Nanobody variants against an XRE family transcriptional regulator

The site on this XRE family transcriptional regulator from Pseudomonadota posed a problem of mixed chemistry. Its helices and loops displayed nonpolar side chains alongside amides and charges of both signs, so a binder had to cover oily surface without stranding polar groups away from water.

Target sequence: MANKLTIPAELPDENDLRAVLAYNMRLFRVNKGWSQEELARQCGLDRTYVSAIERKRWNIALSNIEKMANALGIPAYELLLPPQARLAMMSQNI

Starting nanobody: EVQLVESGGGLVQAGGSLRLSCAASGFTQVIEDTGWYRQAPGKQRVVVASIFYVGGTKYSNSVKGRFTISRDNAKNTVYLQMNSLKPEDTAVYYCAKRTFTITTAGYSSETYWGQGTQVTVSS

Predicted starting complex, target first:
Amino acid sequence: MANKLTIPAELPDENDLRAVLAYNMRLFRVNKGWSQEELARQCGLDRTYVSAIERKRWNIALSNIEKMANALGIPAYELLLPPQARLAMMSQNI
Amino acid sequence: EVQLVESGGGLVQAGGSLRLSCAASGFTQVIEDTGWYRQAPGKQRVVVASIFYVGGTKYSNSVKGRFTISRDNAKNTVYLQMNSLKPEDTAVYYCAKRTFTITTAGYSSETYWGQGTQVTVSS
């Protein structure tokens, strides 16, 4: 069920970097239409490692954050930016 | 091809309710927001409600407490539940979706509009 192509239903605690990272990894891979397996393949990481990060089980090396961000085509800091802060950067009206 | 199709408009008596639907197709990005706008005869199009990709909402003061925006991701549809309708709510209602692309070059967005649905509230 963690591999579904849906974004998380609940926002992470913005003071919990593992939760923020897990949220953003899922957000950005789903935005690309990627399963956990596809993200792992794109960045040269093991699928079980990607799964563990999304389950908030690991401290992750900065080099792996860089690999994922590069594969996703985003700045690395986006993976550590709480979604609450990202919402503030978007217009509230369209 | 991307499309937004509004539905659910019609004629209703003051105090009544309507639910508008905005069905989206062809969109693949999930970092987006959706807004409902309305344009009364002779007036400019104005925003009434917005919903963001993580469920946050915002309402204009004129509809707060009466209108509710919501989203069904399984159906790719955004709704506007309109309660306690007043004659001044009479307008063509449009949905608009803004998709965001986040890259190393920065943020960019693109806005898509539906064709509109008429809401008429009789006194």

All structures here were computed, and all binding outcomes were predicted from them rather than measured. Numbering ran sequentially along each chain, not by an antibody scheme. Each candidate changed binder residues in the template, the best design up to that point.

1. F100→K replaced a CDR3 ring that rested on target M90. In the model, the change made the binder less sticky toward the target, and it was dropped. No reliable pose emerged, but a charged amine was probably a poor partner for methionine.

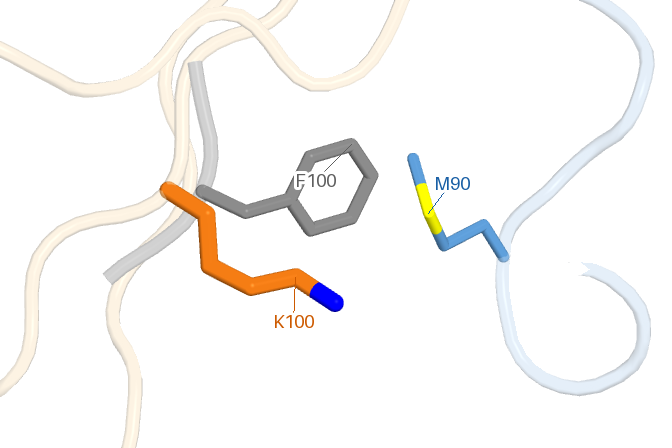
F100→K laid onto the template's pose near target M90, with the old side chain gray, the new one orange and target residues blue. Here and below, any dashes link polar atoms that lie close in one sampled model; the text follows the consensus of the predictions, so the two can differ.

2. G35→D altered a CDR1 glycine with no steady target contact. Predicted binding came out weaker, and the template stayed. The complex could not be modelled with confidence, so contacts offered no explanation; the nanobody may have lacked room for a carboxylate there.

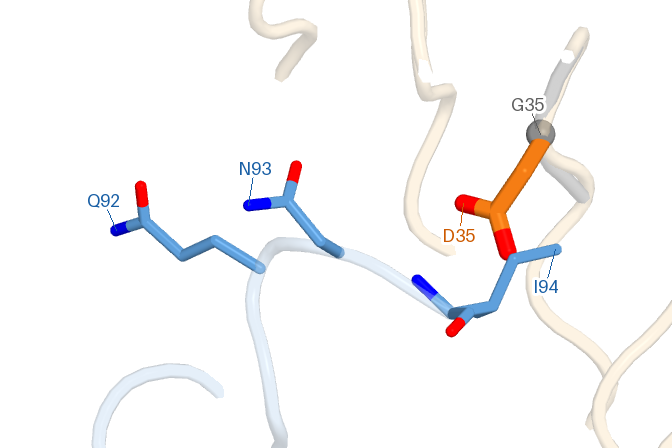
G35→D laid onto the template's pose near target Q92, N93 and I94.

3. T104→R lengthened a CDR3 residue that lay against target P75. The prediction was an improvement, and this became the template. Arginine traded that packing for a hydrogen bond to target N70, which may have helped in this particular background.

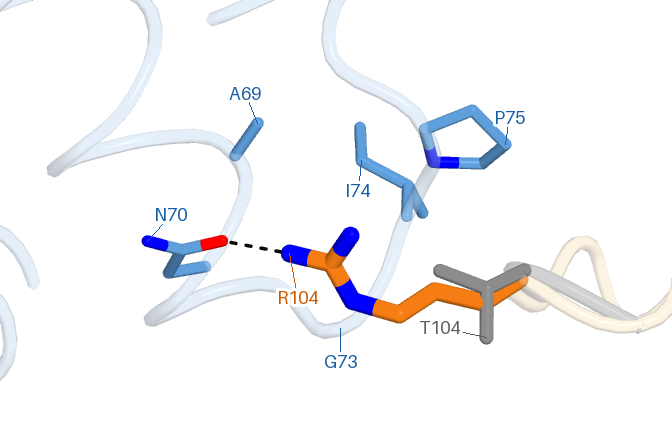
T104→R with target N70, G73, I74 and P75.

4. Y107→R replaced a CDR3 tyrosine that hydrogen-bonded to target E78 and leaned on E78, R86 and M89. Against the template, it likely won on predicted binding and was carried forward. Arginine formed a salt bridge with E78, apparently outweighing the like charge of nearby R86. Binder R104 gained a backbone hydrogen bond to target G73 and contact with I74, and framework Y37 met target I94, while CDR1 lost some packing.

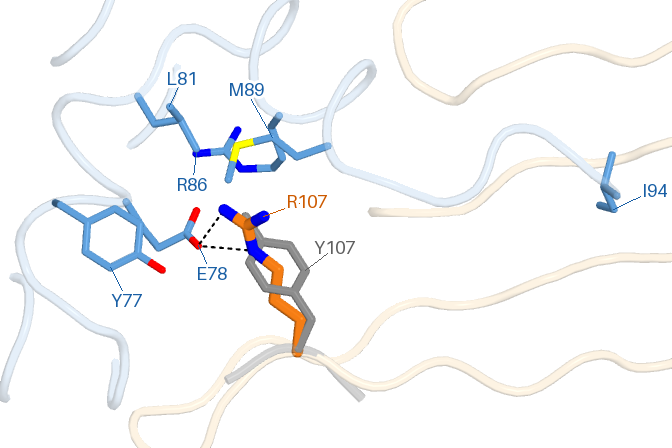
Y107→R with target E78, R86 and M89.

5. R104→T removed the arginine that bonded to target N70 and G73 and touched I74. The modelled binder was about as sticky as before, so the template kept arginine. Threonine lost N70 but held the G73 backbone bond and lay against I74 and P75, suggesting that the N70 bond was dispensable once binder R107 was present.

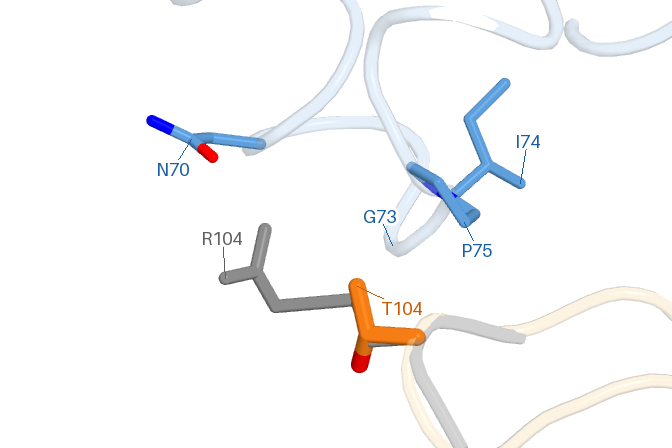
R104→T with target N70, G73, I74 and P75.

6. V54→K/K58→N/A96→V changed a CDR2 valine seated on target L11 and L87, a CDR2 lysine that grazed target Q92, and a CDR3 alanine without steady contact. Computed binding came out far weaker, and the set was dropped. The pose was uncertain. Placing a charge against leucines was a plausible cause, though the changes were not separated.

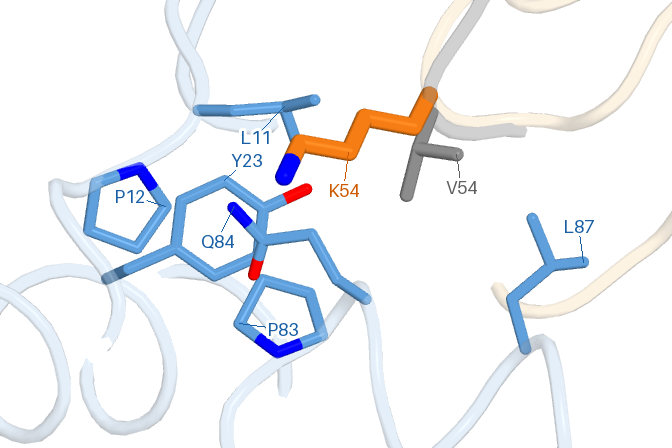
V54→K laid onto the template's pose near target L11 and L87.

7. V30→I/I31→Y/D33→I reworked CDR1. Binder V30 had touched target I7 and N31, with a backbone hydrogen bond to N31; binder I31 had covered target L27, F28 and M90; D33 had no steady partner in this template. The prediction was a large regression, and the template stood. Binder I33 reached target S91 and I94, but Y31 lost target M90, binder positions 29 and 30 lost their hydrogen bonds to N31, and binder Y53 left L27. Added bulk at 30 and 31 may have displaced the loop.

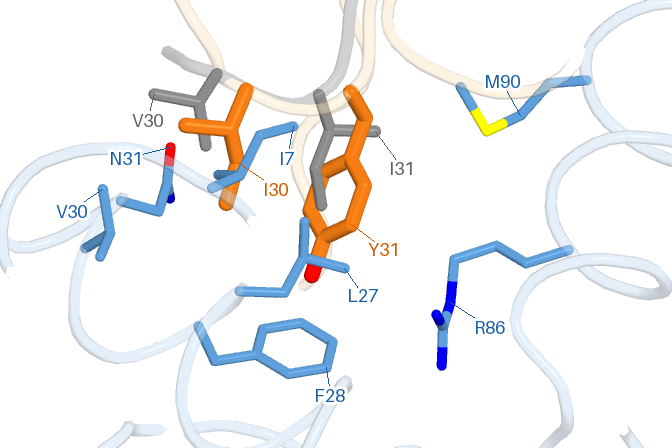
V30→I/I31→Y with target I7, L27, F28 and N31.

8. F100→Y added a hydroxyl to the ring resting on target M90. It likely tied with the template on predicted binding and was not adopted. Tyrosine kept that contact, suggesting that either ring could serve. A new hydrogen bond from binder Y53 to target R86 brought no evident gain.

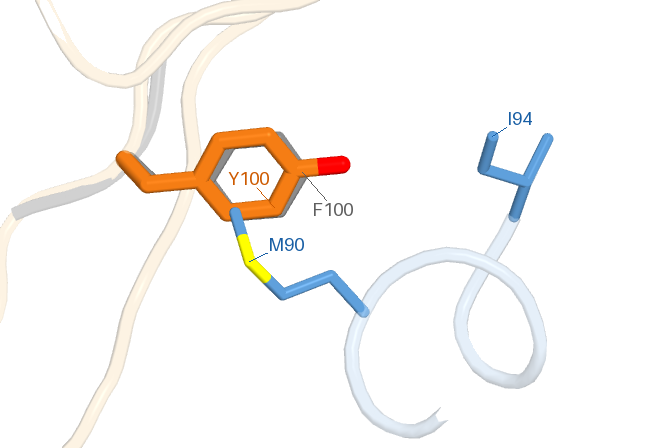
F100→Y with target M90 and I94.

9. F100→A/T103→A/R107→K changed the ring on target M90, a threonine skimming target G73, I74 and P75, and the arginine paired with target E78. The set made the modelled binder far less sticky and was discarded. No dependable pose remained. Lost ring packing or poorer salt-bridge geometry could have contributed.

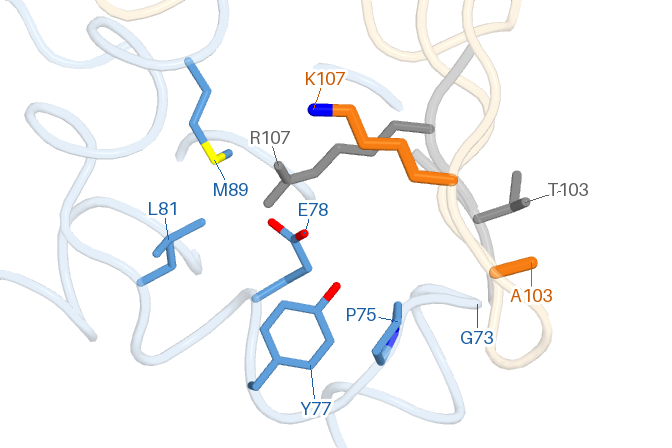
T103→A/R107→K with target G73, P75 and E78.

10. Q29→S/D33→I/R104→T changed a CDR1 glutamine hydrogen-bonded to target N31, the unengaged aspartate, and the arginine on target N70, G73 and I74. Predicted binding came out stronger, and all three entered the template. Serine kept the N31 bond, isoleucine settled on target M90 and I94, and threonine held the G73 backbone bond. Binder I31 also regained contact with N31. Since R104→T alone had tied, the benefit probably arose in CDR1.

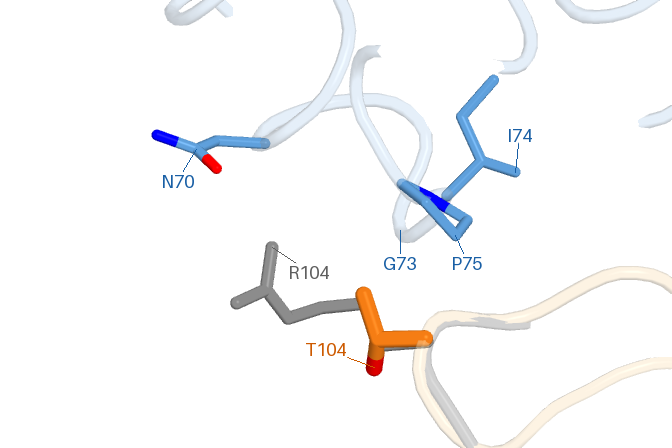
R104→T with target N70, G73, I74 and P75.

11. E32→Y/R98→H replaced a CDR1 glutamate that brushed target M90 and a CDR3 arginine that lay against target N93 and bonded to its backbone. The prediction was an improvement, and both were kept. Tyrosine still only brushed M90, while histidine rested on target I94. Removing charges beside nonpolar surface may have made burial easier, but neither change was tested alone.

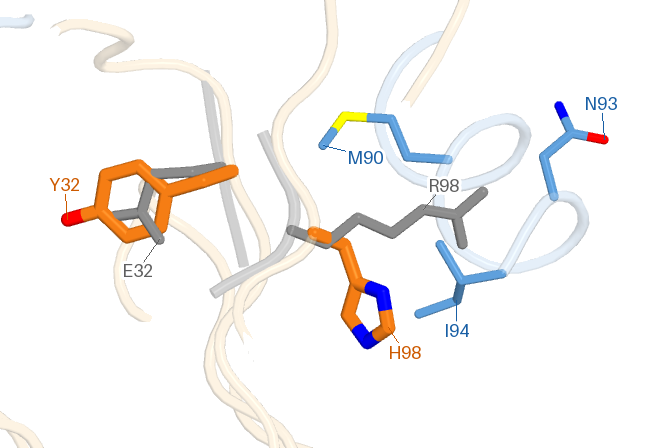
E32→Y/R98→H with target M90, N93 and I94.

12. Y53→W/I102→R changed a CDR2 tyrosine spanning target L27, L87 and M90, and a CDR3 isoleucine against target F28 and E78. The pair likely lost on predicted binding, by a wide margin, and was dropped. With no trustworthy pose, crowding by tryptophan and a charge beside F28 both remained possible causes.

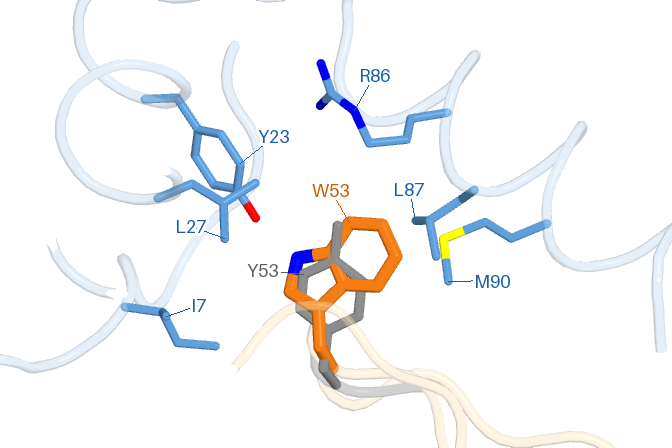
Y53→W with target L27, L87 and M90.

13. F100→Y/T104→P/R107→Y altered the ring on target M90 and I94, the threonine backbone-bonded to target G73, and the arginine paired with target E78. The modelled binder became less sticky, and the template stayed. Binder Y100 kept only M90, and Y107 replaced the salt bridge with a hydrogen bond and packing. Proline, which has no backbone NH, touched G73 without bonding. Given the earlier single changes, positions 107 and 104 were likelier causes than 100.

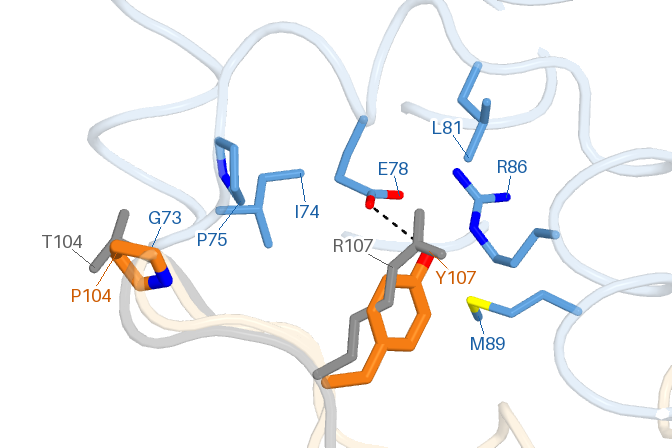
T104→P/R107→Y with target G73, E78, R86 and M89.

14. I102→A/T103→F shortened the isoleucine on target F28 and E78 and enlarged the threonine skimming target G73 to P75. Computed binding came out far weaker, and neither was kept. Alanine merely grazed target I74, and phenylalanine G73. Binder T104 lost its hold on that loop, and V54 lost target L11. Removing the isoleucine's bulk may have unseated CDR3, although the new ring could also have interfered.

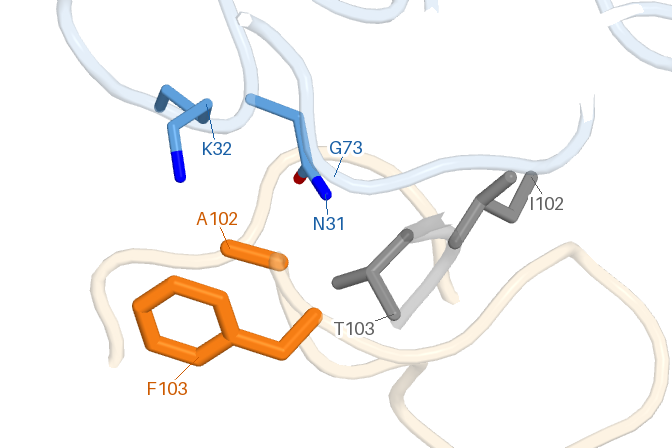
I102→A/T103→F near target N31, K32 and G73, with the old binder laid onto the new pose.

15. T104→R/E110→Y changed the threonine on target G73 and I74 and a CDR3 glutamate without steady contact. The prediction was essentially unchanged, so the template remained. Arginine added hydrogen bonds to target N70, while tyrosine found no lasting partner. The extra bonds may have done little more than replace bonds to water in this background.

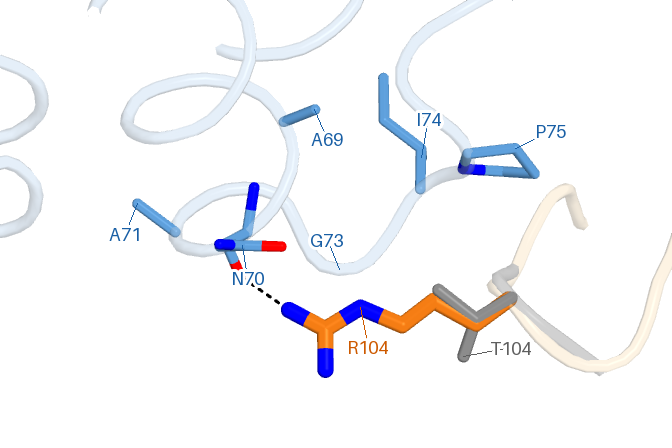
T104→R with target N70, G73 and I74.

16. S29→Q restored glutamine where serine now only lightly touched target N31. Against the template, it likely lost on predicted binding, and serine stayed. Glutamine's contact was equally faint, but binder I31 lost its packing against N31, so the smaller residue may have helped the loop sit closer.

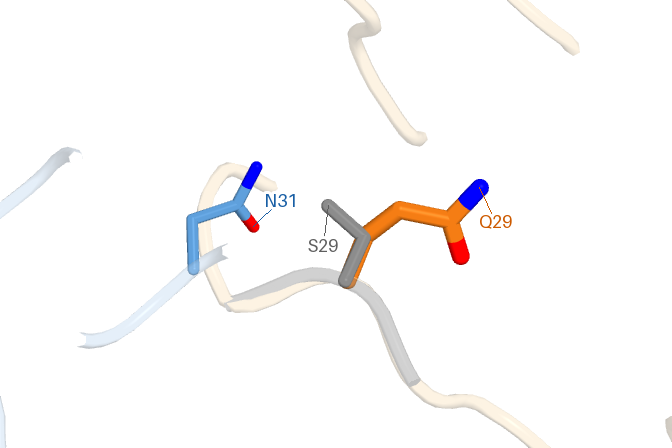
S29→Q with target N31.

17. T104→F put a ring in place of the threonine on target G73 and I74. It left the modelled binder about equally sticky and was not adopted. Phenylalanine kept the backbone bond and lay across target G73, I74 and P75, suggesting that the main chain mattered more here than the side chain.

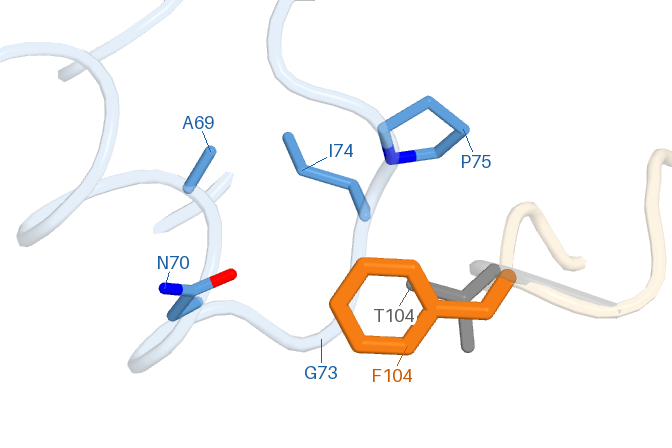
T104→F with target G73, I74 and P75.

The best design was candidate 11, which differed from the start by Q29→S/E32→Y/D33→I/R98→H/Y107→R. It was predicted to bind far better than the start, and its interface was modelled with confidence.

Final sequence: EVQLVESGGGLVQAGGSLRLSCAASGFTSVIYITGWYRQAPGKQRVVVASIFYVGGTKYSNSVKGRFTISRDNAKNTVYLQMNSLKPEDTAVYYCAKHTFTITTAGRSSETYWGQGTQVTVSS

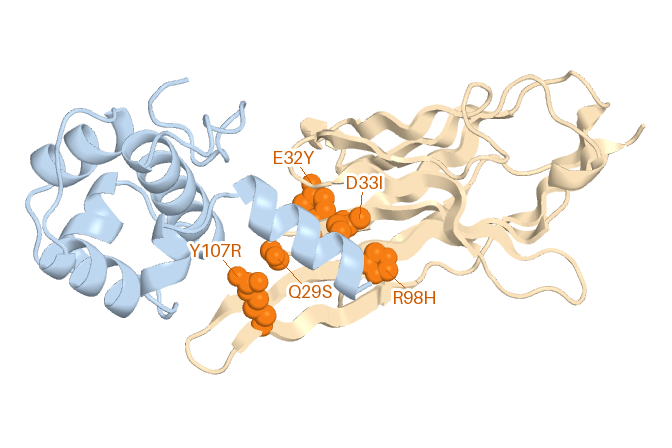
The final complex, with the target pale blue, the binder pale orange and side chains that differ from the start as orange spheres.

Overall, the predictions favored a broad, closely fitted nonpolar face. Binder V30, I31 and I102 supplied branched side chains for target I7, L27 and F28. Binder F52, Y53 and V54 gathered around target L87, while I33 and an aromatic ring at 100 covered target M90 and I94. A small serine was preferred at binder 29, and Y32 and H98 were favored as a pair.

The favored polar links were binder R107's salt bridge to target E78 and backbone hydrogen bonds from binder 30 to target N31 and from binder 104 to target G73. With R107 present, position 104 accepted threonine, arginine or phenylalanine.

The predictions argued against lysine at binder 100 and aspartate at 35. Less certainly, because these changes came in groups, they also disfavored charge at 54 or 102, extra bulk at 30, 31 or 53, alanine at 100 or 102, and proline at 104.